# Reading a minibinder interface on a SnoaL-like domain

A glycine sits in the face of a target helix, flanked by phenylalanines. With no side chain, it leaves room for a partner to come close to the backbone. The target is a SnoaL-like domain protein from Pseudomonadota, possibly just one domain of it, and the partner is a 74-residue minibinder.

Target sequence: MKTLLVGALALFVTTLASCTPPSETSGDTIIAARNAAFAQAFAAGDGTAVAAMYADGAIVMPDGASPVQGREAIMQFWQGFIDSGAARLELMTDETISAGSTTISERGRFRIFDAAGASIAEGKYVVVWTLEGGEWMLRWDIWNANAGPAPAG

Starting binder: GLSPDLQRKIEEFRRFLRGLEEELAATPPDSERAEELRSLHRESRFADLFGFWLQAVEEGVPITAKELAKVVFQ

Computed backbone of the complex, before any changes:
């Protein structure tokens, strides 16, 4: 009787240890690495590399502009943004929310700097990441600046 | 070429930048006001150039933001 109970408890404990659910720390680490890669591609001035981080059906929803869809259009958008003087991007993740094993929503803040290192914009964003062929890809990306247009006069 | 509407916006922006530069030249360089003017100048250069470029793209003009910068900031 005691030998069977000990064996059953050991089996139950082993089963529980092997079924550890995904942690928020694991999701946060994944998104931090992807945001670092995005910021690195941005700092290299490489709109193609930035666009490569977006999923095939991704939609970019910029502040004050119509949505952008399609790999070429997203590349052109980011290249124009970079070529207009945005040299470095800081991303700060505030919260992530996982939906199953293949979707992460992220809320965060950004700052943009010119080539001299001066701040030229800041704001906040919500993005959705999806796991596509083993890679976490941006699916929806919306942001806006903290400062609105200055009032006349 | 650039549309008349976009050309007009670029000319208005050039006047705005010249006004900022003139005020900055007349402002003590270590003052809080001078820092405000320098910040506004660099923020406006980025934001307005990008906005003009987006409009040019919407209008089907085959111009890069770098090429447009040469037009805007000459």
């Amino acid at each position: 009787m005691k030998t069977l109970l000990v064996g059953a408890l050991a089996l139950f404990v082993t089963t529980l240890a092997s079924c550890t659910p995904p942690s928020e720390t694991s999701g946060d680490t994944i998104i931090a690495a992807r945001n670092a890669a995005f910021a690195q591609a941005f700092a290299a001035g490489d709109g193609t590399a930035v666009a490569a981080m977006y999923a095939d059906g991704a939609i970019v929803m910029p502040d004050g502009a119509s949505p952008v869809q399609g790999r070429e259009a997203i590349m052109q958008f980011w290249q124009g943004f970079i070529d207009s003087g945005a040299a470095r991007l800081e991303l700060m993740t505030d919260e992530t929310i996982s939906a199953g094993s293949t979707t992460i929503s992220e809320r965060g803040r950004f700052r943009i700097f010119d080539a001299a290192g001066a701040s030229i914009a800041e704001g906040k964003y919500v993005v959705v990441w999806t796991l596509e062929g083993g890679e976490w890809m941006l699916r929806w990306d919306i942001w806006n600046a903290n400062a609105g247009p200055a009032p006349a006069g | 070429g650039l549309s008349p509407d976009l050309q007009r916006k670029i000319e208005e922006f050039r006047r705005f930048l010249r006004g900022l530069e003139e005020e900055l030249a007349a402002t003590p360089p270590d003052s809080e006001r001078a820092e405000e003017l320098r910040s506004l100048h660099r923020e406006s250069r980025f934001a307005d150039l990008f906005g003009f470029w987006l409009q040019a793209v919407e209008e089907g003009v085959p111009i890069t933001a770098k090429e447009l910068a040469k037009v805007v900031f000459q």

Every structure and every change in binding here is a computed prediction, unconfirmed by measurement.

The binder's second helix lies against target F77, G80, F81 and S84, and reaches toward I120 on a strand. Its third helix meets target G80 and D83. Each mutant is built on, and compared with, the best design so far, called the template.

## 1. E43->R and W53->Y

Both positions are on binder helix 2. E43 rests against target I120, and W53 covers target F77 and G80.

Together, the mutations are expected to strengthen the complex, and this mutant becomes the template. R43 still meets I120, while Y53 stays over G80, leaves F77 and hydrogen-bonds to the backbone of target Q76. Binder F16 and L40 now reach target A150, although binder R42 loses its hydrogen bond to the backbone of target S119. Tyrosine may suit this spot by offering both a flat ring and a hydroxyl, but neither mutation can be credited separately.

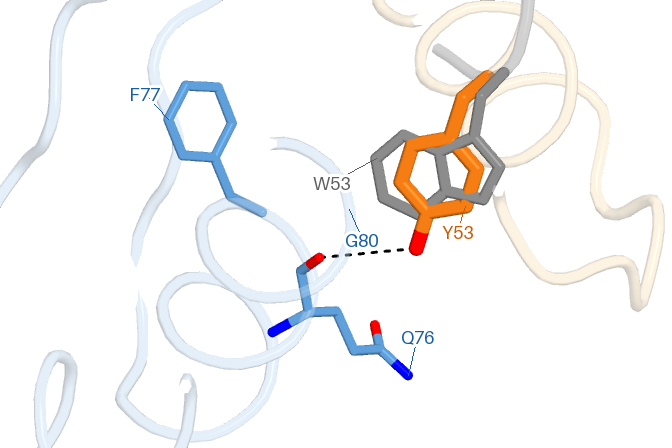
W53->Y near target Q76, F77 and G80, with the old side chain in gray, the new one in orange and target residues in blue. Dashes in these pictures mark polar contacts in a single prediction; only those that persist from model to model count as bonds in the text.

## 2. F50->Y

Binder F50 lies in the middle of the interface, against target F77, G80, F81 and S84.

Once F50->Y is introduced, the design is predicted to bind far more weakly. Y50 loses G80, and the binder also gives up the Y53 hydrogen bond and the L40 contact. The only addition is a hydroxyl, which probably finds neither room nor a polar partner among the target's rings. F50 stays.

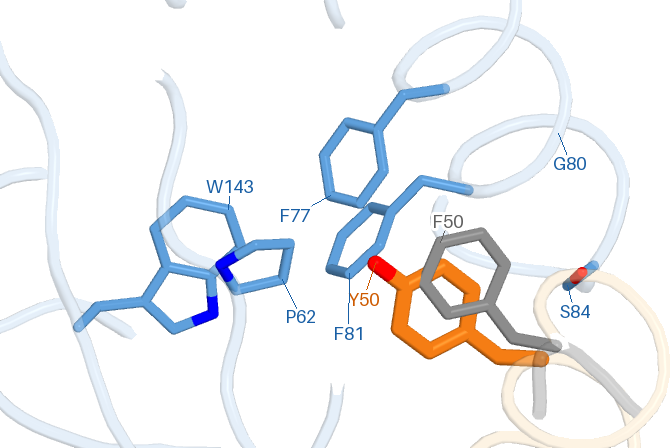
F50->Y with target P62, F77, G80, F81, S84 and W143.

## 3. Y53->S

The template's Y53 covers target G80 and hydrogen-bonds to the backbone of target Q76.

When you put serine here, predicted affinity falls sharply. S53 only grazes target S84, and binder L40 again parts from target A150. Serine keeps a hydroxyl, but it apparently lacks the reach and broad surface needed to cover a glycine. The template keeps its tyrosine.

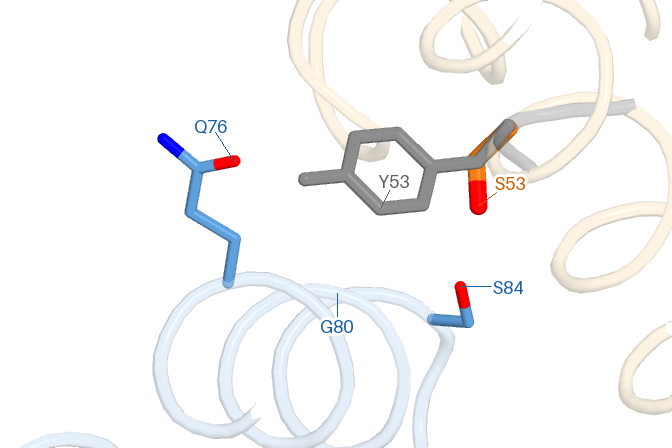
Y53->S with target Q76, G80 and S84.

## 4. F46->Y

Binder F46 sits where the target helix ends, touching F81, S84, the loop residues G85 and A86, and I120 on the strand.

For F46->Y, the predicted outcome is a large loss of affinity. The mutant cannot be placed reliably on the target, so there are no new contacts to interpret. A plausible inference is that this niche fits phenylalanine closely and cannot accommodate an added polar group. F46 is retained.

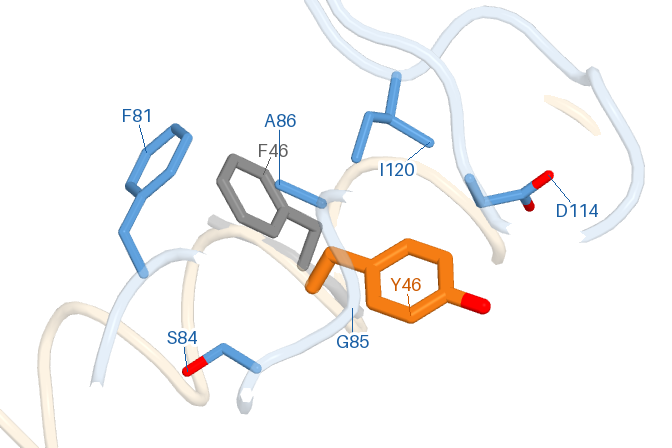
F46->Y with target F81, S84, G85, A86, D114 and I120.

## 5. R42->F and R43->Q

These neighboring binder arginines lie against target A118 and I120, respectively.

The pair of mutations is expected to weaken the complex greatly, and both arginines stay. No dependable binding position emerges. Two positive charges disappear near target D114, which could matter, although neither arginine shows a salt bridge to it. We cannot tell which mutation does the harm.

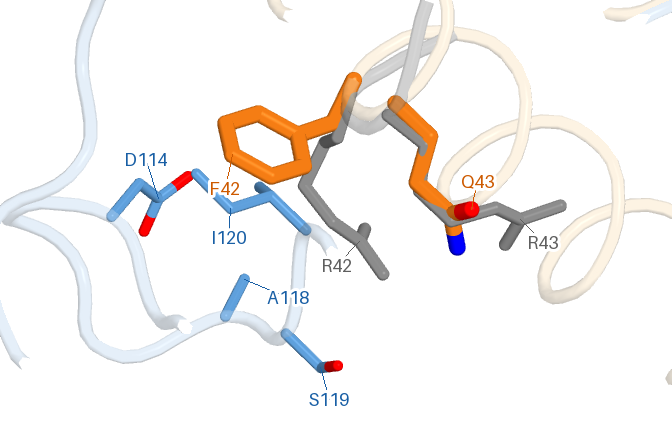
R42->F and R43->Q, laid onto the template's pose, with target D114, A118, S119 and I120.

## 6. L54->E

Binder L54, a helical turn beyond F50, leans on target F77.

With L54->E in place, the modelled binding becomes much weaker, and the template is unchanged. The mutant's position on the target is uncertain. Glutamate would press a charge against a nonpolar ring, probably shedding water without gaining a partner in return.

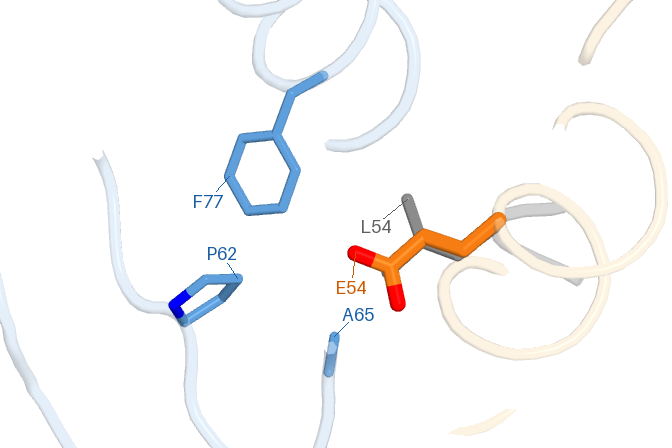
L54->E, laid onto the template's pose, with target P62, A65 and F77.

## 7. L54->F

The same binder leucine, which touches target F77, now becomes aromatic.

When you put phenylalanine here, predicted affinity drops steeply. F54 keeps F77 and adds target A65 and V68, and binder R42 regains its hydrogen bond. However, the Y53 hydrogen bond and the L40 contact vanish, and the binder's own A65 leaves target G80. The larger ring may shift the binder out of its seat. Together with the glutamate result, this suggests a nonpolar spot with a size limit, so L54 remains.

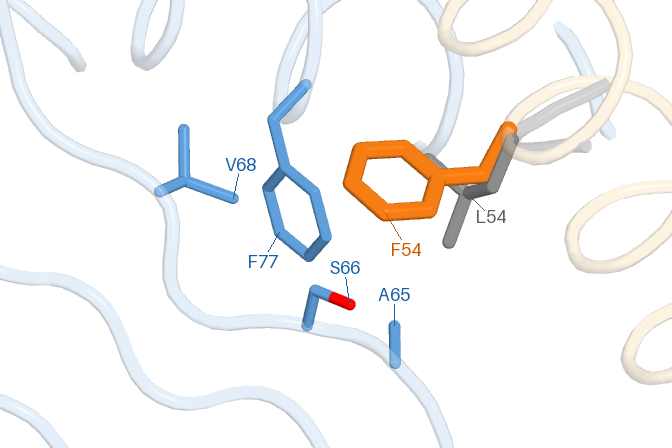
L54->F with target A65, S66, V68 and F77.

## 8. E12->A

Binder E12 is on helix 1 and has no lasting contact with the target.

The prediction for E12->A is a gain of affinity, and the mutation joins the template. A12 makes no steady contact either, so the contacts do not explain the gain. Alanine favors helices, and removing a negative charge could help against an acidic target, but both ideas are conjecture.

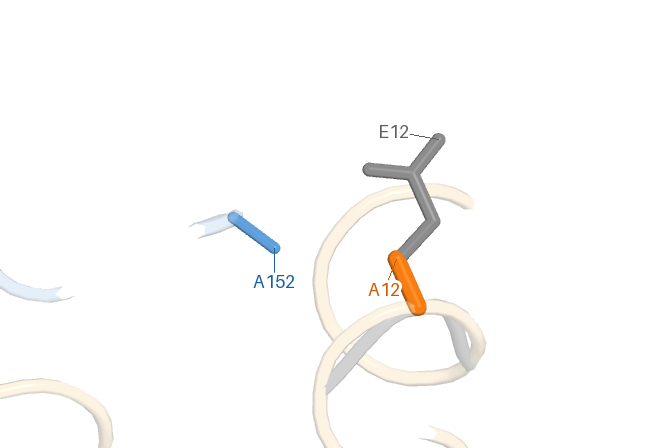
E12->A with target A152.

## 9. F50->Y and E58->T

Binder F50 contacts target F77, G80, F81 and S84, whereas E58, farther along helix 2, has no steady partner on the target.

This combination is expected to weaken the complex substantially and is not carried forward. Y50 holds only F77 and F81, T58 makes no lasting contact, and binder V57 loses a contact that the template makes with target Q76. F50->Y alone was already costly, making it the likely cause, while the effect of E58->T remains unknown.

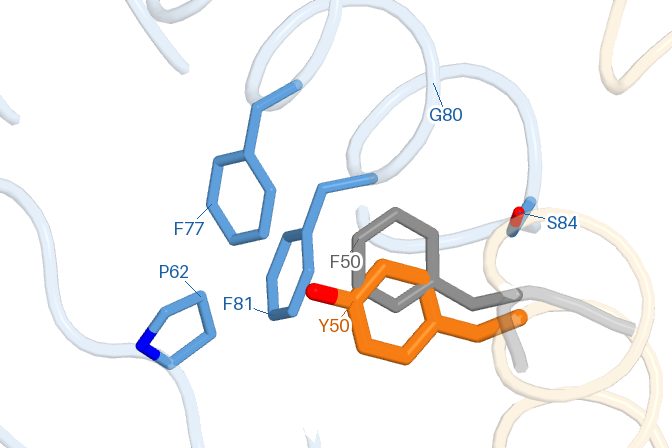
F50->Y with target P62, F77, G80, F81 and S84.

## 10. K66->N

Binder K66, on helix 3, lies against target D83.

Once K66->N is introduced, the design is predicted to be a far weaker binder. N66 still touches D83, but binder V57 separates from target Q76. Asparagine is both shorter than lysine and uncharged, and either difference could matter beside an aspartate. K66 stays.

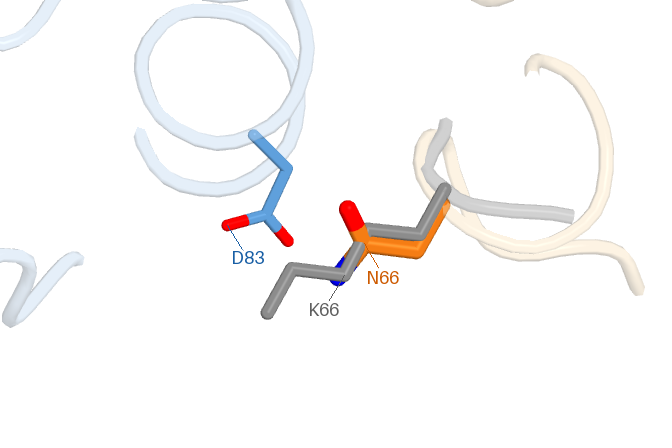
K66->N with target D83.

## 11. K66->Q

The binder lysine beside target D83 now changes to glutamine, a longer amide than asparagine.

When you make this mutation, computed affinity again falls a long way, so the lysine is kept. Q66 touches D83, with no contacts lost elsewhere. Both amides preserve the contact and remove the charge, which suggests that attraction between lysine and aspartate is what counts.

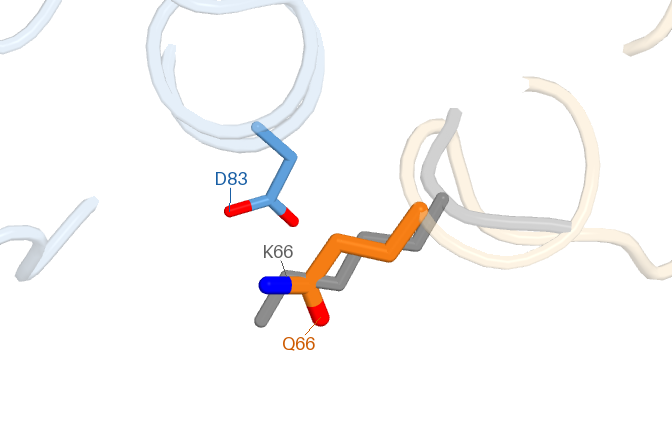
K66->Q with target D83.

## 12. F46->A and F50->M

These binder rings together cover the target helix from F77 to S84, and F46 extends to G85, A86 and I120.

The predicted outcome is a severe loss of affinity, and the template stands. The mutant has no trustworthy placement on the target. Alanine presumably leaves a hollow, and flexible methionine may be a poor substitute for a flat ring, though their effects cannot be separated.

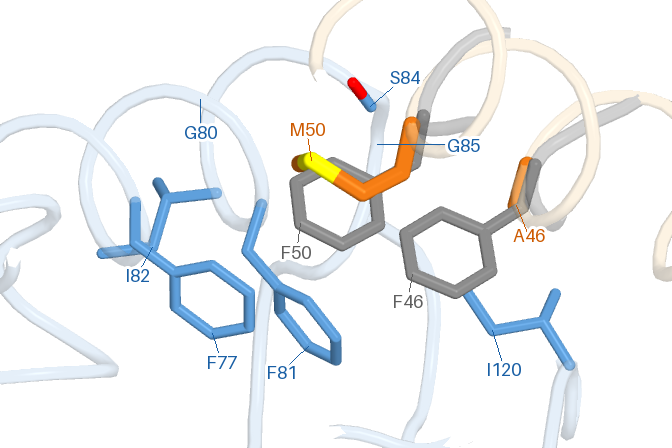
F46->A and F50->M, laid onto the template's pose, with target F77, G80, F81, I82, S84, G85 and I120.

## 13. F46->L and L49->W

Binder F46 occupies the niche between target F81 and I120, and binder L49 rests on target S84 beside it.

These mutations are expected to leave the complex much weaker, and neither is kept. Again, the binding position is unresolved. Leucine may underfill the niche, tryptophan may crowd S84, or both. Keeping the residues hydrophobic is apparently not enough.

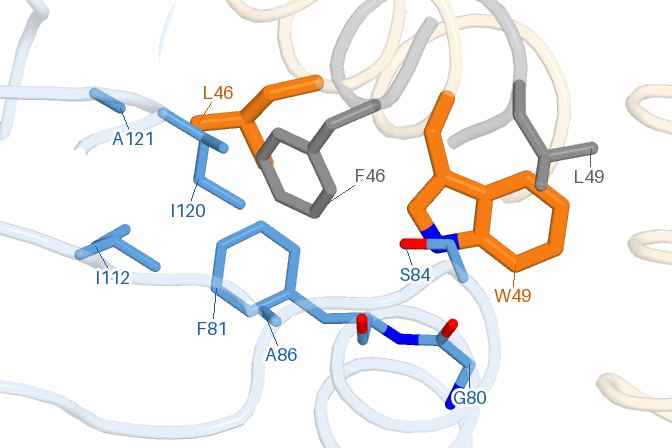
F46->L and L49->W with target G80, F81, S84, A86, I112, I120 and A121.

## 14. D48->N

Binder D48, on helix 2, brushes A150 and A152 in the target's C-terminal tail.

With D48->N, the design is predicted to bind more tightly, and it becomes the template. N48 brushes the same alanines, while binder R42 recovers its hydrogen bond to the backbone of target S119. Asparagine keeps nearly the same shape without the charge, which may be easier to hold against a mostly nonpolar tail. Such faint contacts leave the reason uncertain.

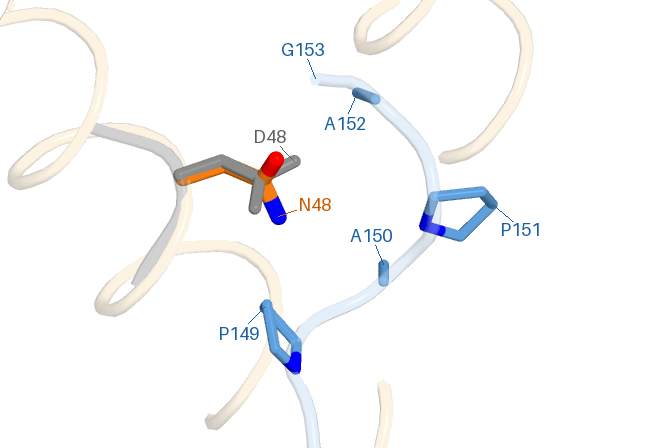
D48->N with target P149, A150, P151, A152 and G153.

## 15. S44->D and F46->M

Binder S44 lightly touches target A150, while F46 contacts target F81, S84, G85, A86 and I120.

When you put in both mutations, predicted affinity falls markedly, and the template is retained. M46 reaches all the same partners, D44 grazes target P151, and the R42 hydrogen bond is lost. Methionine may fill the niche less snugly, or the new negative charge may be unwelcome near the tail. This mutant cannot distinguish the two.

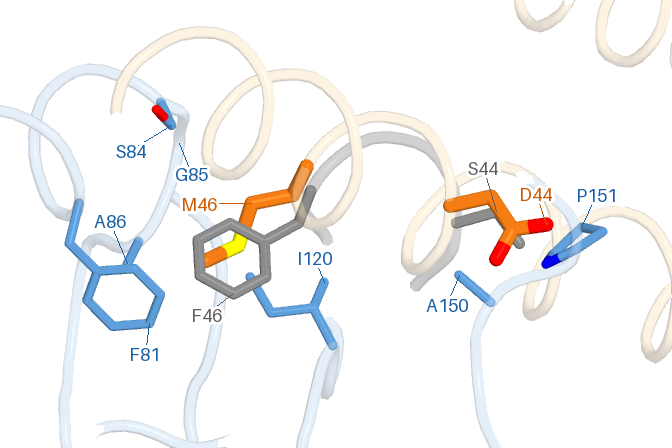
F46->M and S44->D with target F81, S84, G85, A86, I120, A150 and P151.

## 16. S44->A

Binder S44, with its faint contact to target A150, now changes alone.

The prediction is essentially no change in affinity, so the template keeps serine. A44 has no steady contact with the target. The serine hydroxyl seems to contribute little, although that does not show that aspartate would be tolerated.

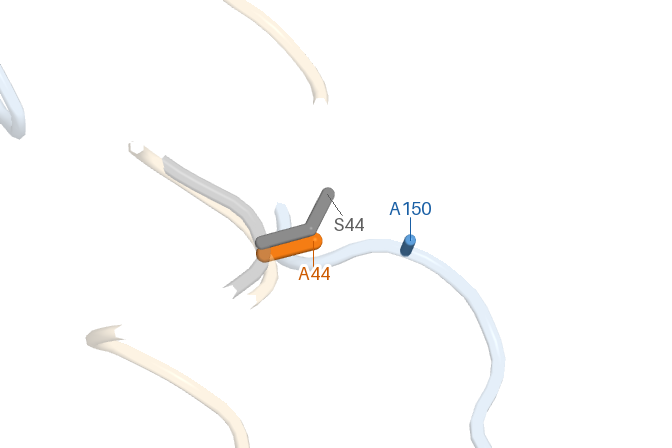
S44->A with target A150.

## The resulting design

The best design is mutant 14, which carries E12->A, E43->R, D48->N and W53->Y. It is predicted to bind far better than the starting binder, with a confidently modelled interface.

Final binder: GLSPDLQRKIEAFRRFLRGLEEELAATPPDSERAEELRSLHRRSRFANLFGFYLQAVEEGVPITAKELAKVVFQ

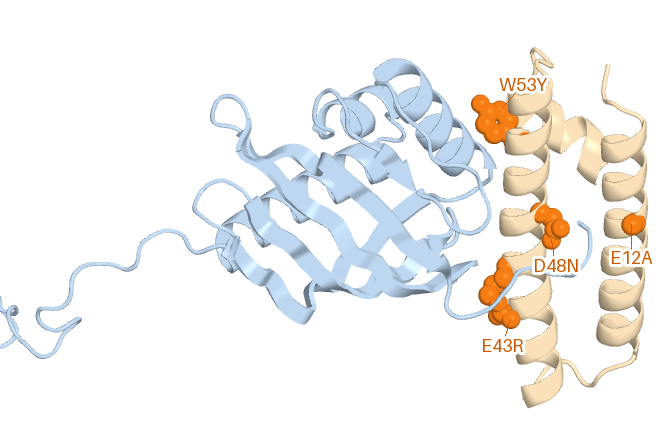
The final complex, with the target in pale blue, the binder in pale orange and side chains that differ from the start as orange spheres.

## What this target wants

The predictions favor a close-fitting nonpolar core on binder helix 2. Phenylalanine at 46 fills the niche between target F81 and I120, and phenylalanine at 50 lies against target F77, G80, F81 and S84. Leucines at 49 and 54 flank them. Position 53 favors an aromatic ring over target G80. Its hydrogen bond to target Q76 is absent from the final model, so the ring looks like the more dependable feature.

At the rim, the predictions favor lysine at binder 66 beside target D83, and arginines at 42 and 43 along target A118 to I120, though the arginines were never changed singly. Binder V57 meets target Q76, and binder A65 meets target G80 and D83. Binder K9, F13 and F16 lie along the target's tail, but their importance is untested. Neutral residues at binder 12 and 48 are favored over the original acids.

For predicted affinity, avoid adding a hydroxyl to the ring at 46 or 50, shrinking 53 to serine, putting an acid or a bulky ring at 54, or removing the positive charge at 66.